# A nanobody on the helix and strand of an NlpE OB-domain protein

The surface covered by the binder consists of one face of a helix, a short stretch of strand and the loop that follows it. It mixes acidic and amide side chains with a tyrosine, a tryptophan and a leucine. It belongs to an NlpE C-terminal OB domain-containing protein from an unclassified Agarivorans, and the binder is a 117-residue nanobody. All structures and effects on binding described here come from computational prediction, not laboratory measurement.

Target sequence: MPYRYYSLLCTLISISSLVSCAPQTSPIKGSFVFGHEAREFIPCGGEALWWQAEPLVTAELLEYYRANIAKPYQAIYVTVQGERLAAQVDGFASEYPAVFEINRVIDWQLTVPSNCQSPQY

Starting nanobody: QVQLQESGGGLVQAGGSLRLSCKASGIIVSSLIMTWYRQAPGKERELVALIKTSGSTSTVDSVKGRFTISRDNVQNTVYLEMNNLKPEDTAVYYCNAFNSTTSTNYWGQGTQVTVSS

Co-folded model of the target and the binder:
């Protein structure tokens, strides 16, 4: 199963009633690069992150990317859900300030919009 | 056996329109990533537009706003509607189907589009 449903939890606190909902994973848009030694995700207007994912989460996207994206390290535009994790200490990921764990791929587009520019190496 | 048959190409004046069709057999167009490519003489084949299994689409910048990919799941056919054609759109247009489970591409024979200035 590629995705598991997360429960929504809302709690009320007495006197000053605060509705606290369980964390929602809001979609994030950004540029996406995949290669043998490259896994870059740059949220629009944000910093470059190393991305990672469980294999089934990105399976269709990565197979298409590997087989059909013609230029090495070509950035594409993705809409994903995920979370920021602590930076890794070694390997190629260690060149990034943090890791982004992708837990769902919602959509992808071939071209990154100009208002979501990705820094080049 | 998988077959993709393109049609609808031809000669058109700049600013004109064409609608390409890709009739598929041996596959279901809604279950694969369907793509239009083009190749101009002396140039590499380039991706133009695709439609994903979800039905969402993507197009390259050079044709964005002018070309629209769509599909008809009942007729098992993919279309490329091309508007405001320019001489640089002159190419052979190819239909492609990609099966992500087997990493297999299937290709049509192509249809010529010629845009005169």

Residues are numbered sequentially along each chain, without an antibody numbering scheme. The target's helix presents A59, E60, E63, Y64, A67 and N68, its strand D107, W108 and Q109, and its loop L110 and T111. Initially, the binder's CDR1 and CDR3 face the helix, while CDR2 runs along the strand. Each round edits the working design, the best so far, which at first is the starting nanobody.

## The helix face and its neighbors

Round 1 compares S100G with the working design, and its predicted binding is judged worse. The binder's S100, in CDR3, rests against the target's E60, whereas the glycine variant has no reliable pose. Removing the side chain may cost a small contact or loosen the loop, at least in this starting context.

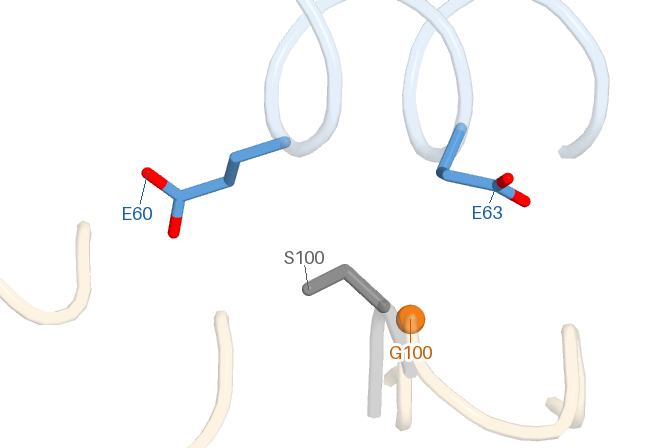
S100G near the target's E60 and E63, with the old side chain in gray, the new one in orange and target residues in blue. Only one of the repeated predictions is pictured each time, with dashes for its possible hydrogen bonds; the discussion ignores those that don't recur across predictions.

In round 2, the prediction for F98L with S100K places the pair below the working design. The binder's F98 lies across the target's E63, Y64 and A67, and S100 meets E60. The edited binder cannot be placed with confidence. Lysine might suit the acidic helix, but leucine offers less flat surface than phenylalanine, and their effects cannot be separated.

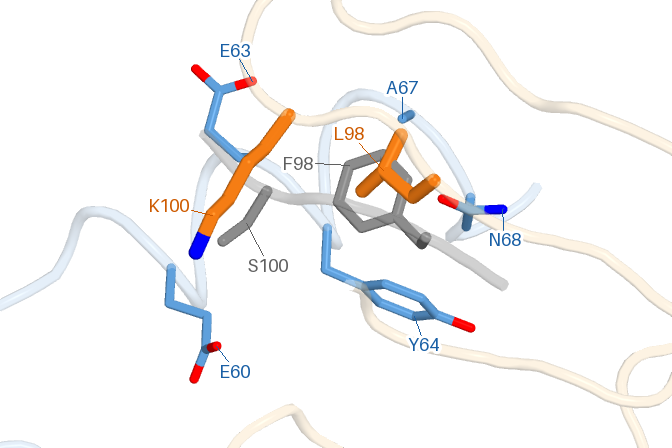
F98L and S100K with the target's E60, E63, Y64, A67 and N68.

Round 3 combines L50F and S103D, which looks in the model like a worse binder. L50, in the binder's CDR2, sits against the target's Y64, W108 and L110, while S103, in CDR3, hydrogen bonds to the target's E63. No dependable complex emerges. A ring could crowd the hydrophobic cluster, and aspartate could repel the glutamate.

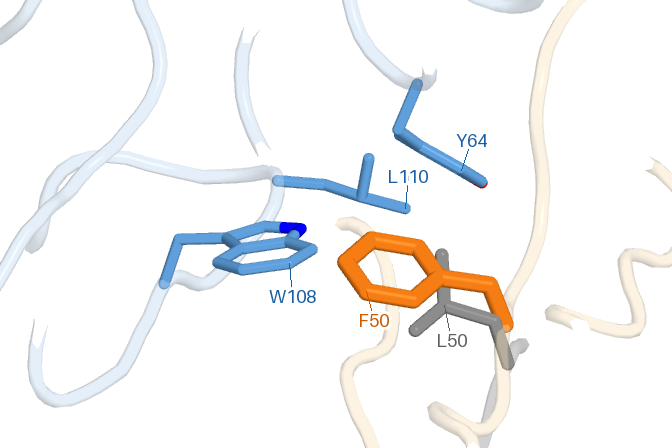
L50F among the target's Y64, W108 and L110.

In round 4, F98L with S103K is predicted to disfavor complex formation. The edits replace the binder's ring over the helix and its hydroxyl at the target's E63, and the pose becomes uncertain. Both variants containing F98L have now lost ground, which casts suspicion on the leucine without isolating it.

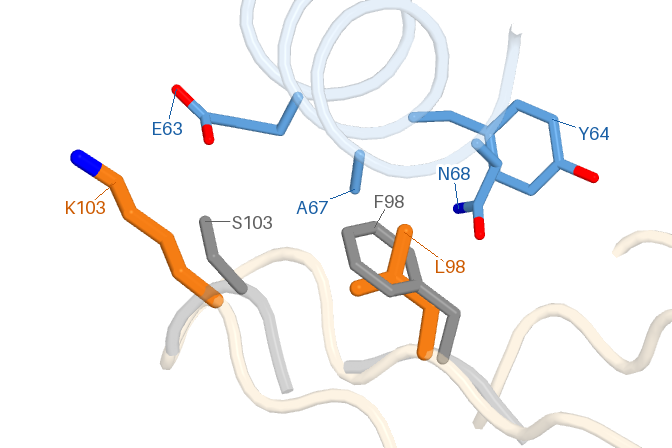
F98L and S103K with the target's E63, Y64, A67 and N68.

Round 5 pairs I33V with T53I, and the computed binding is judged worse. The binder's I33, in CDR1, packs against the target's E60 and Y64, while T53, in CDR2, only grazes E60. The variant finds no convincing placement. Valine may leave a gap, or isoleucine may be a poor neighbor for a carboxylate.

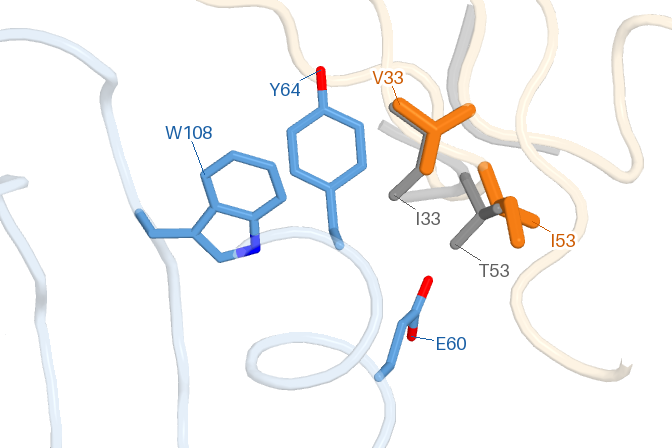
I33V and T53I with the target's E60, Y64 and W108.

## The polar rim

In round 6, the prediction places T57P with N105Q above the working design. The binder's residue 57, in CDR2, keeps its backbone hydrogen bond to the target's Q109, and residue 105, in CDR3, keeps its bond to the target's N68. The binder's framework residue Y37 also gains a hydrogen bond to N68. Proline may stiffen CDR2, and the longer amide may make room for Y37, but neither edit can be credited alone. Both are carried forward.

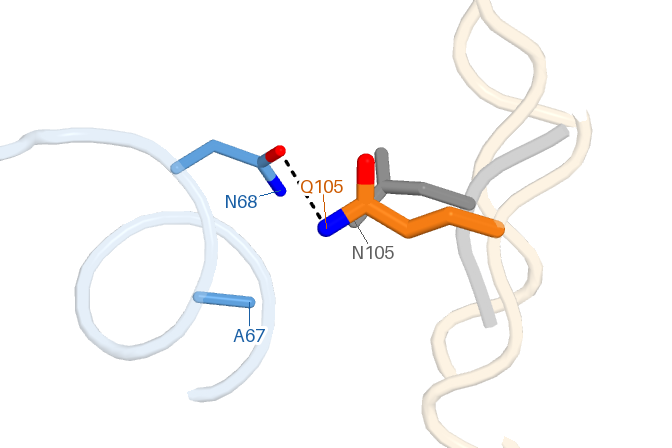
N105Q beside the target's A67 and N68.

Round 7 introduces T53R and S100H, and the variant looks like a better binder in the model. The binder's T53, which by now hydrogen bonds to the target's E60, becomes an arginine that forms a salt bridge with it. Histidine at 100 extends the serine's contact with E60 to the target's A59. Charge pairing is a plausible source of the gain, though broader packing could contribute. Both edits join the working design.

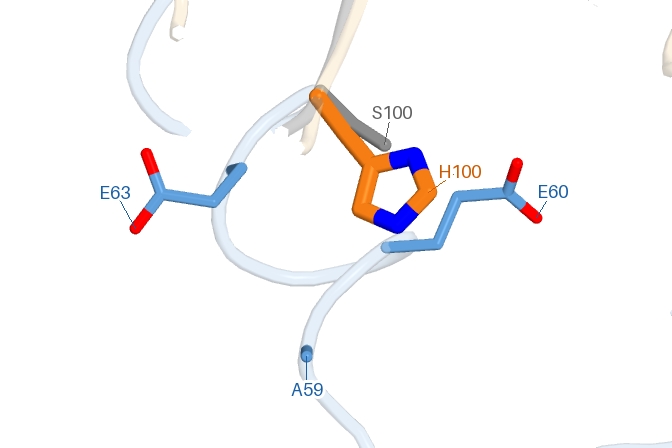
S100H beside the target's A59, E60 and E63.

In round 8, H100S with Q105N is predicted to strongly disfavor complex formation. Both restore starting residues. The binder's serine keeps the contact with the target's E60 but loses A59. Its asparagine hydrogen bonds to the target's N68, whereas Q105 now only brushes A67 and N68. These contacts do not explain so large a decline, and they show that an extra hydrogen bond need not mean a better design.

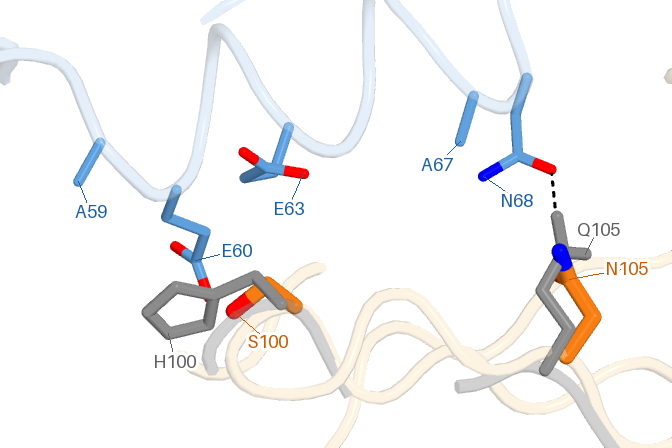
H100S and Q105N with the target's A59, E60, E63, A67 and N68.

## CDR2 and the flanking loops

Round 9 sets S58L with F98H against the working design, and predicted binding is judged far worse. The binder's S58, in CDR2, nestles against the target's Q109 and L110, hydrogen bonding to Q109 and to the backbone of L110. Leucine cannot supply that hydroxyl, and histidine puts a smaller, more polar ring where F98 covers the helix. Either could account for the lack of a credible pose.

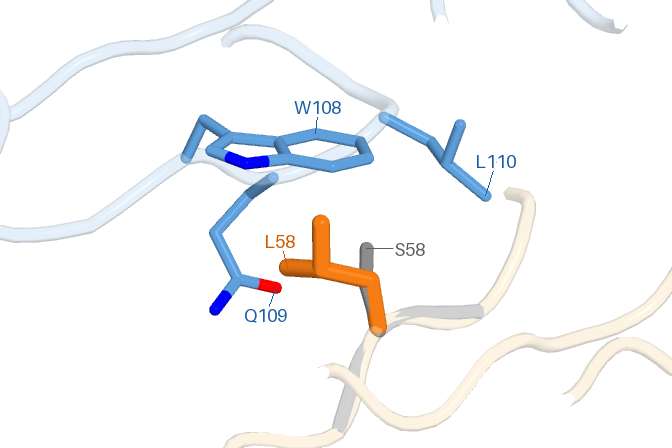
S58L, laid onto the earlier design's pose, with the target's W108, Q109 and L110.

In round 10, the prediction puts L50F with R53N far below the working design. Phenylalanine again replaces the binder's leucine at the target's Y64, W108 and L110, while neutral asparagine cannot reproduce the salt bridge to the target's E60. The complex is no longer well defined, perhaps through crowding, lost charge pairing or both.

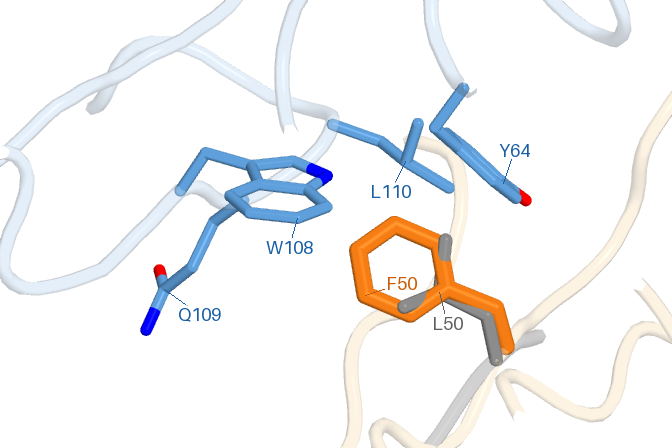
L50F with the target's Y64, W108, Q109 and L110.

Round 11 brings I33M and H100K, which look in the model like a much worse binder. Beforehand, the binder's I33 meets the target's E60 and Y64, and H100 meets A59 and E60. Afterward, no placement is trustworthy. Both replacements are long and flexible and may pack less neatly. As in round 2, a lysine near the glutamates is not enough to carry the pair.

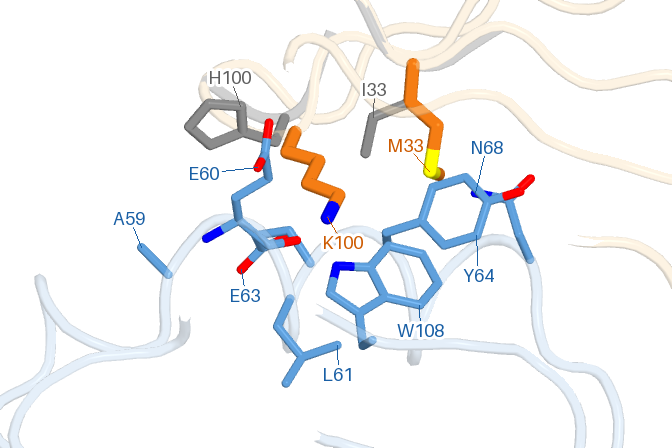
H100K and I33M, laid onto the earlier design's pose, with the target's A59, E60, L61, E63, Y64, N68 and W108.

In round 12, L50H with Q105L is expected to strongly disfavor complex formation. Histidine brings a polar ring to the binder position facing the target's Y64, W108 and L110. Leucine removes the binder's amide lying loosely beside the target's A67 and N68. The model settles on no pose, and either change in polarity could be responsible.

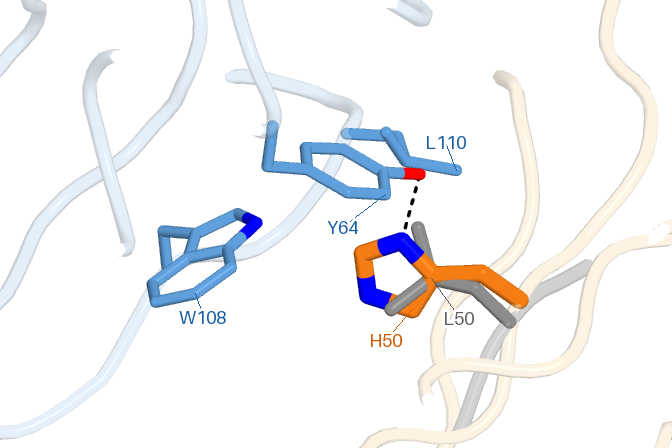
L50H among the target's Y64, W108 and L110.

Round 13 tests T101L, and its predicted binding is judged about equivalent. Neither threonine nor leucine at this CDR3 position of the binder makes a steady contact with the target, so the added hydrophobic surface presumably has nothing to pack against. The working design keeps T101.

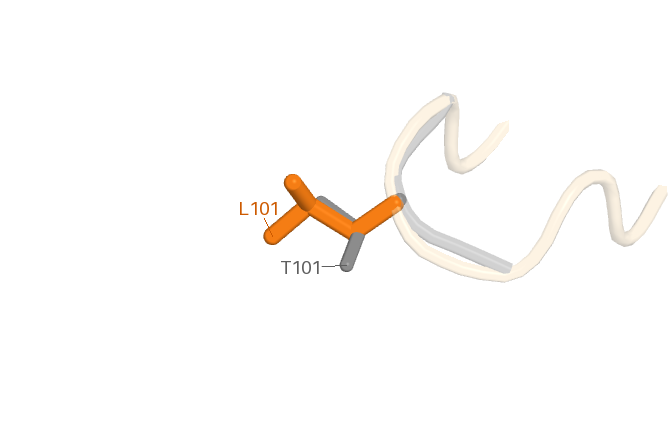
T101L, with no target residue close enough to be drawn.

In round 14, the prediction ranks L50Y with S103R far below the working design. Tyrosine enlarges the binder's side chain at the target's Y64, W108 and L110, and arginine replaces the serine bonded to the target's E63. No reliable pose results. Every ring tried at 50 has accompanied a loss, as has every charge at 103, though always alongside a second edit.

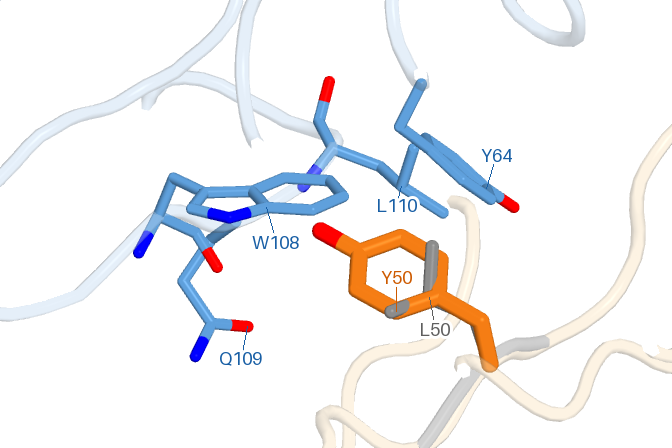
L50Y, laid onto the earlier design's pose, with the target's Y64, W108, Q109 and L110.

## The surroundings of the target's Y64

Round 15 makes the edit L50V, which looks like a better binder in the model. Valine retains all of leucine's partners on the target, Y64, W108 and L110. Nearby, the binder's framework residue L47 exchanges a contact with Y64 for one with the target's N68. Because the edit comes alone, the gain belongs to it. A smaller hydrophobic side chain may let the surfaces settle together more easily, which would also fit the losses with rings here. V50 is carried forward.

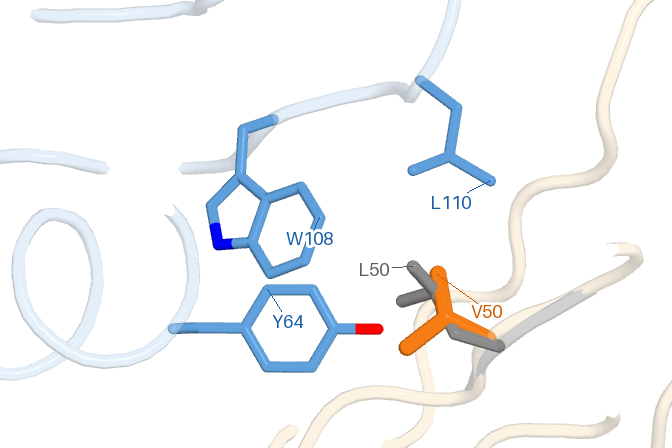
L50V among the target's Y64, W108 and L110.

In round 16, H100G is predicted to leave complex formation essentially unaffected. The binder's histidine now rests on the target's E60 alone, and glycine makes only a glancing contact with the target's E63. Glycine was unfavorable here in round 1, so the importance of this side chain seems to depend on the rest of the interface. H100 stays.

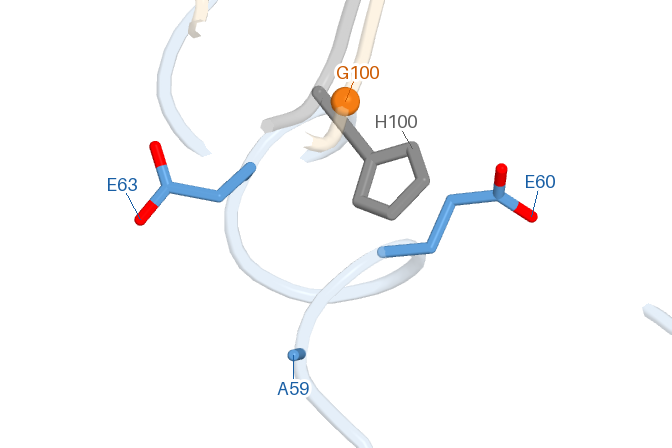
H100G near the target's A59, E60 and E63.

Round 17 compares T35I and Q105L with the working design, and computed binding is judged far worse. The binder's T35, in CDR1, hydrogen bonds to the target's Y64, and Q105 lightly touches A67 and N68. The variant cannot be confidently positioned. Both edits replace polar groups with hydrocarbon, which may leave the target's tyrosine hydroxyl or asparagine amide poorly satisfied.

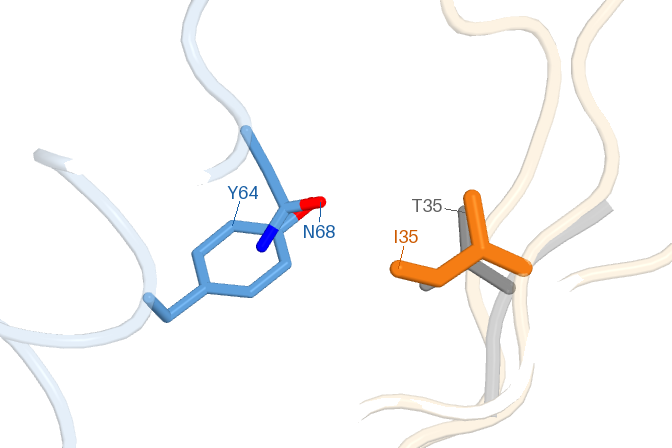
T35I beside the target's Y64 and N68.

In round 18, the prediction places I33L with S58Y far below the working design. Leucine shifts the branch point of the binder's side chain against the target's E60 and Y64. Tyrosine retains a hydroxyl, but probably holds it too far out to make serine's bonds to the target's Q109 and L110 backbone. The pose is again uncertain, and neither edit is isolated.

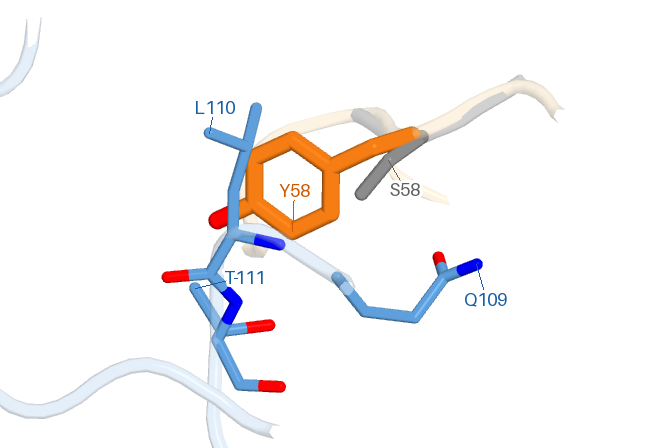
S58Y, laid onto the earlier design's pose, with the target's Q109, L110 and T111.

## The resulting interface

The best design overall is that of round 15, carrying L50V, T53R, T57P, S100H and N105Q. It is predicted to bind far better than the starting nanobody, although confidence in its modelled interface is only moderate.

Final nanobody: QVQLQESGGGLVQAGGSLRLSCKASGIIVSSLIMTWYRQAPGKERELVAVIKRSGSPSTVDSVKGRFTISRDNVQNTVYLEMNNLKPEDTAVYYCNAFNHTTSTQYWGQGTQVTVSS

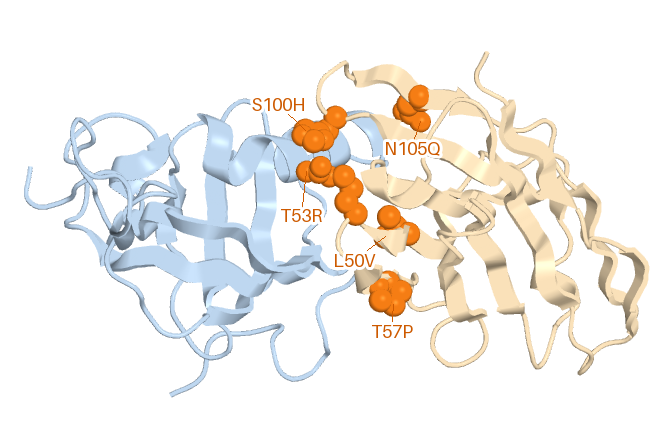
The whole final complex, with the target in pale blue, the binder in pale orange and side chains that differ from the start as orange spheres.

At the center, the predictions favor compact hydrophobic packing on the target's Y64, W108 and L110. Valine at binder position 50 is the only improvement traced to a single edit. The binder's I33 and F98 cover the helix, L47 meets the target's N68 and L110, and T35 offers Y64 a hydroxyl.

Around this center, they favor well-placed polar partners. The binder's R53 pairs with the target's E60, and K52 pairs with D107 while also bonding to the backbone of W108. Serines at binder positions 56, 58 and 103 hydrogen bond to the target's D107, Q109 and E63, respectively, and the backbone of P57 also engages Q109. The binder's Y37 and D61 bond to the target's N68 and T111. Of these, Y37, K52, S56 and D61, like L47, are never edited, so their support comes from modelled contacts alone.

The predictions favor keeping I33, F98 and Q105, and avoiding rings at 50, bulk at 58, charge at 103, lysine at 100 and hydrocarbon in place of the polar groups at 35 and 105. These cautions all rest on paired edits. There is some latitude at binder position 101, which tolerates leucine, and at 100, which tolerates glycine once the other favored edits are in place.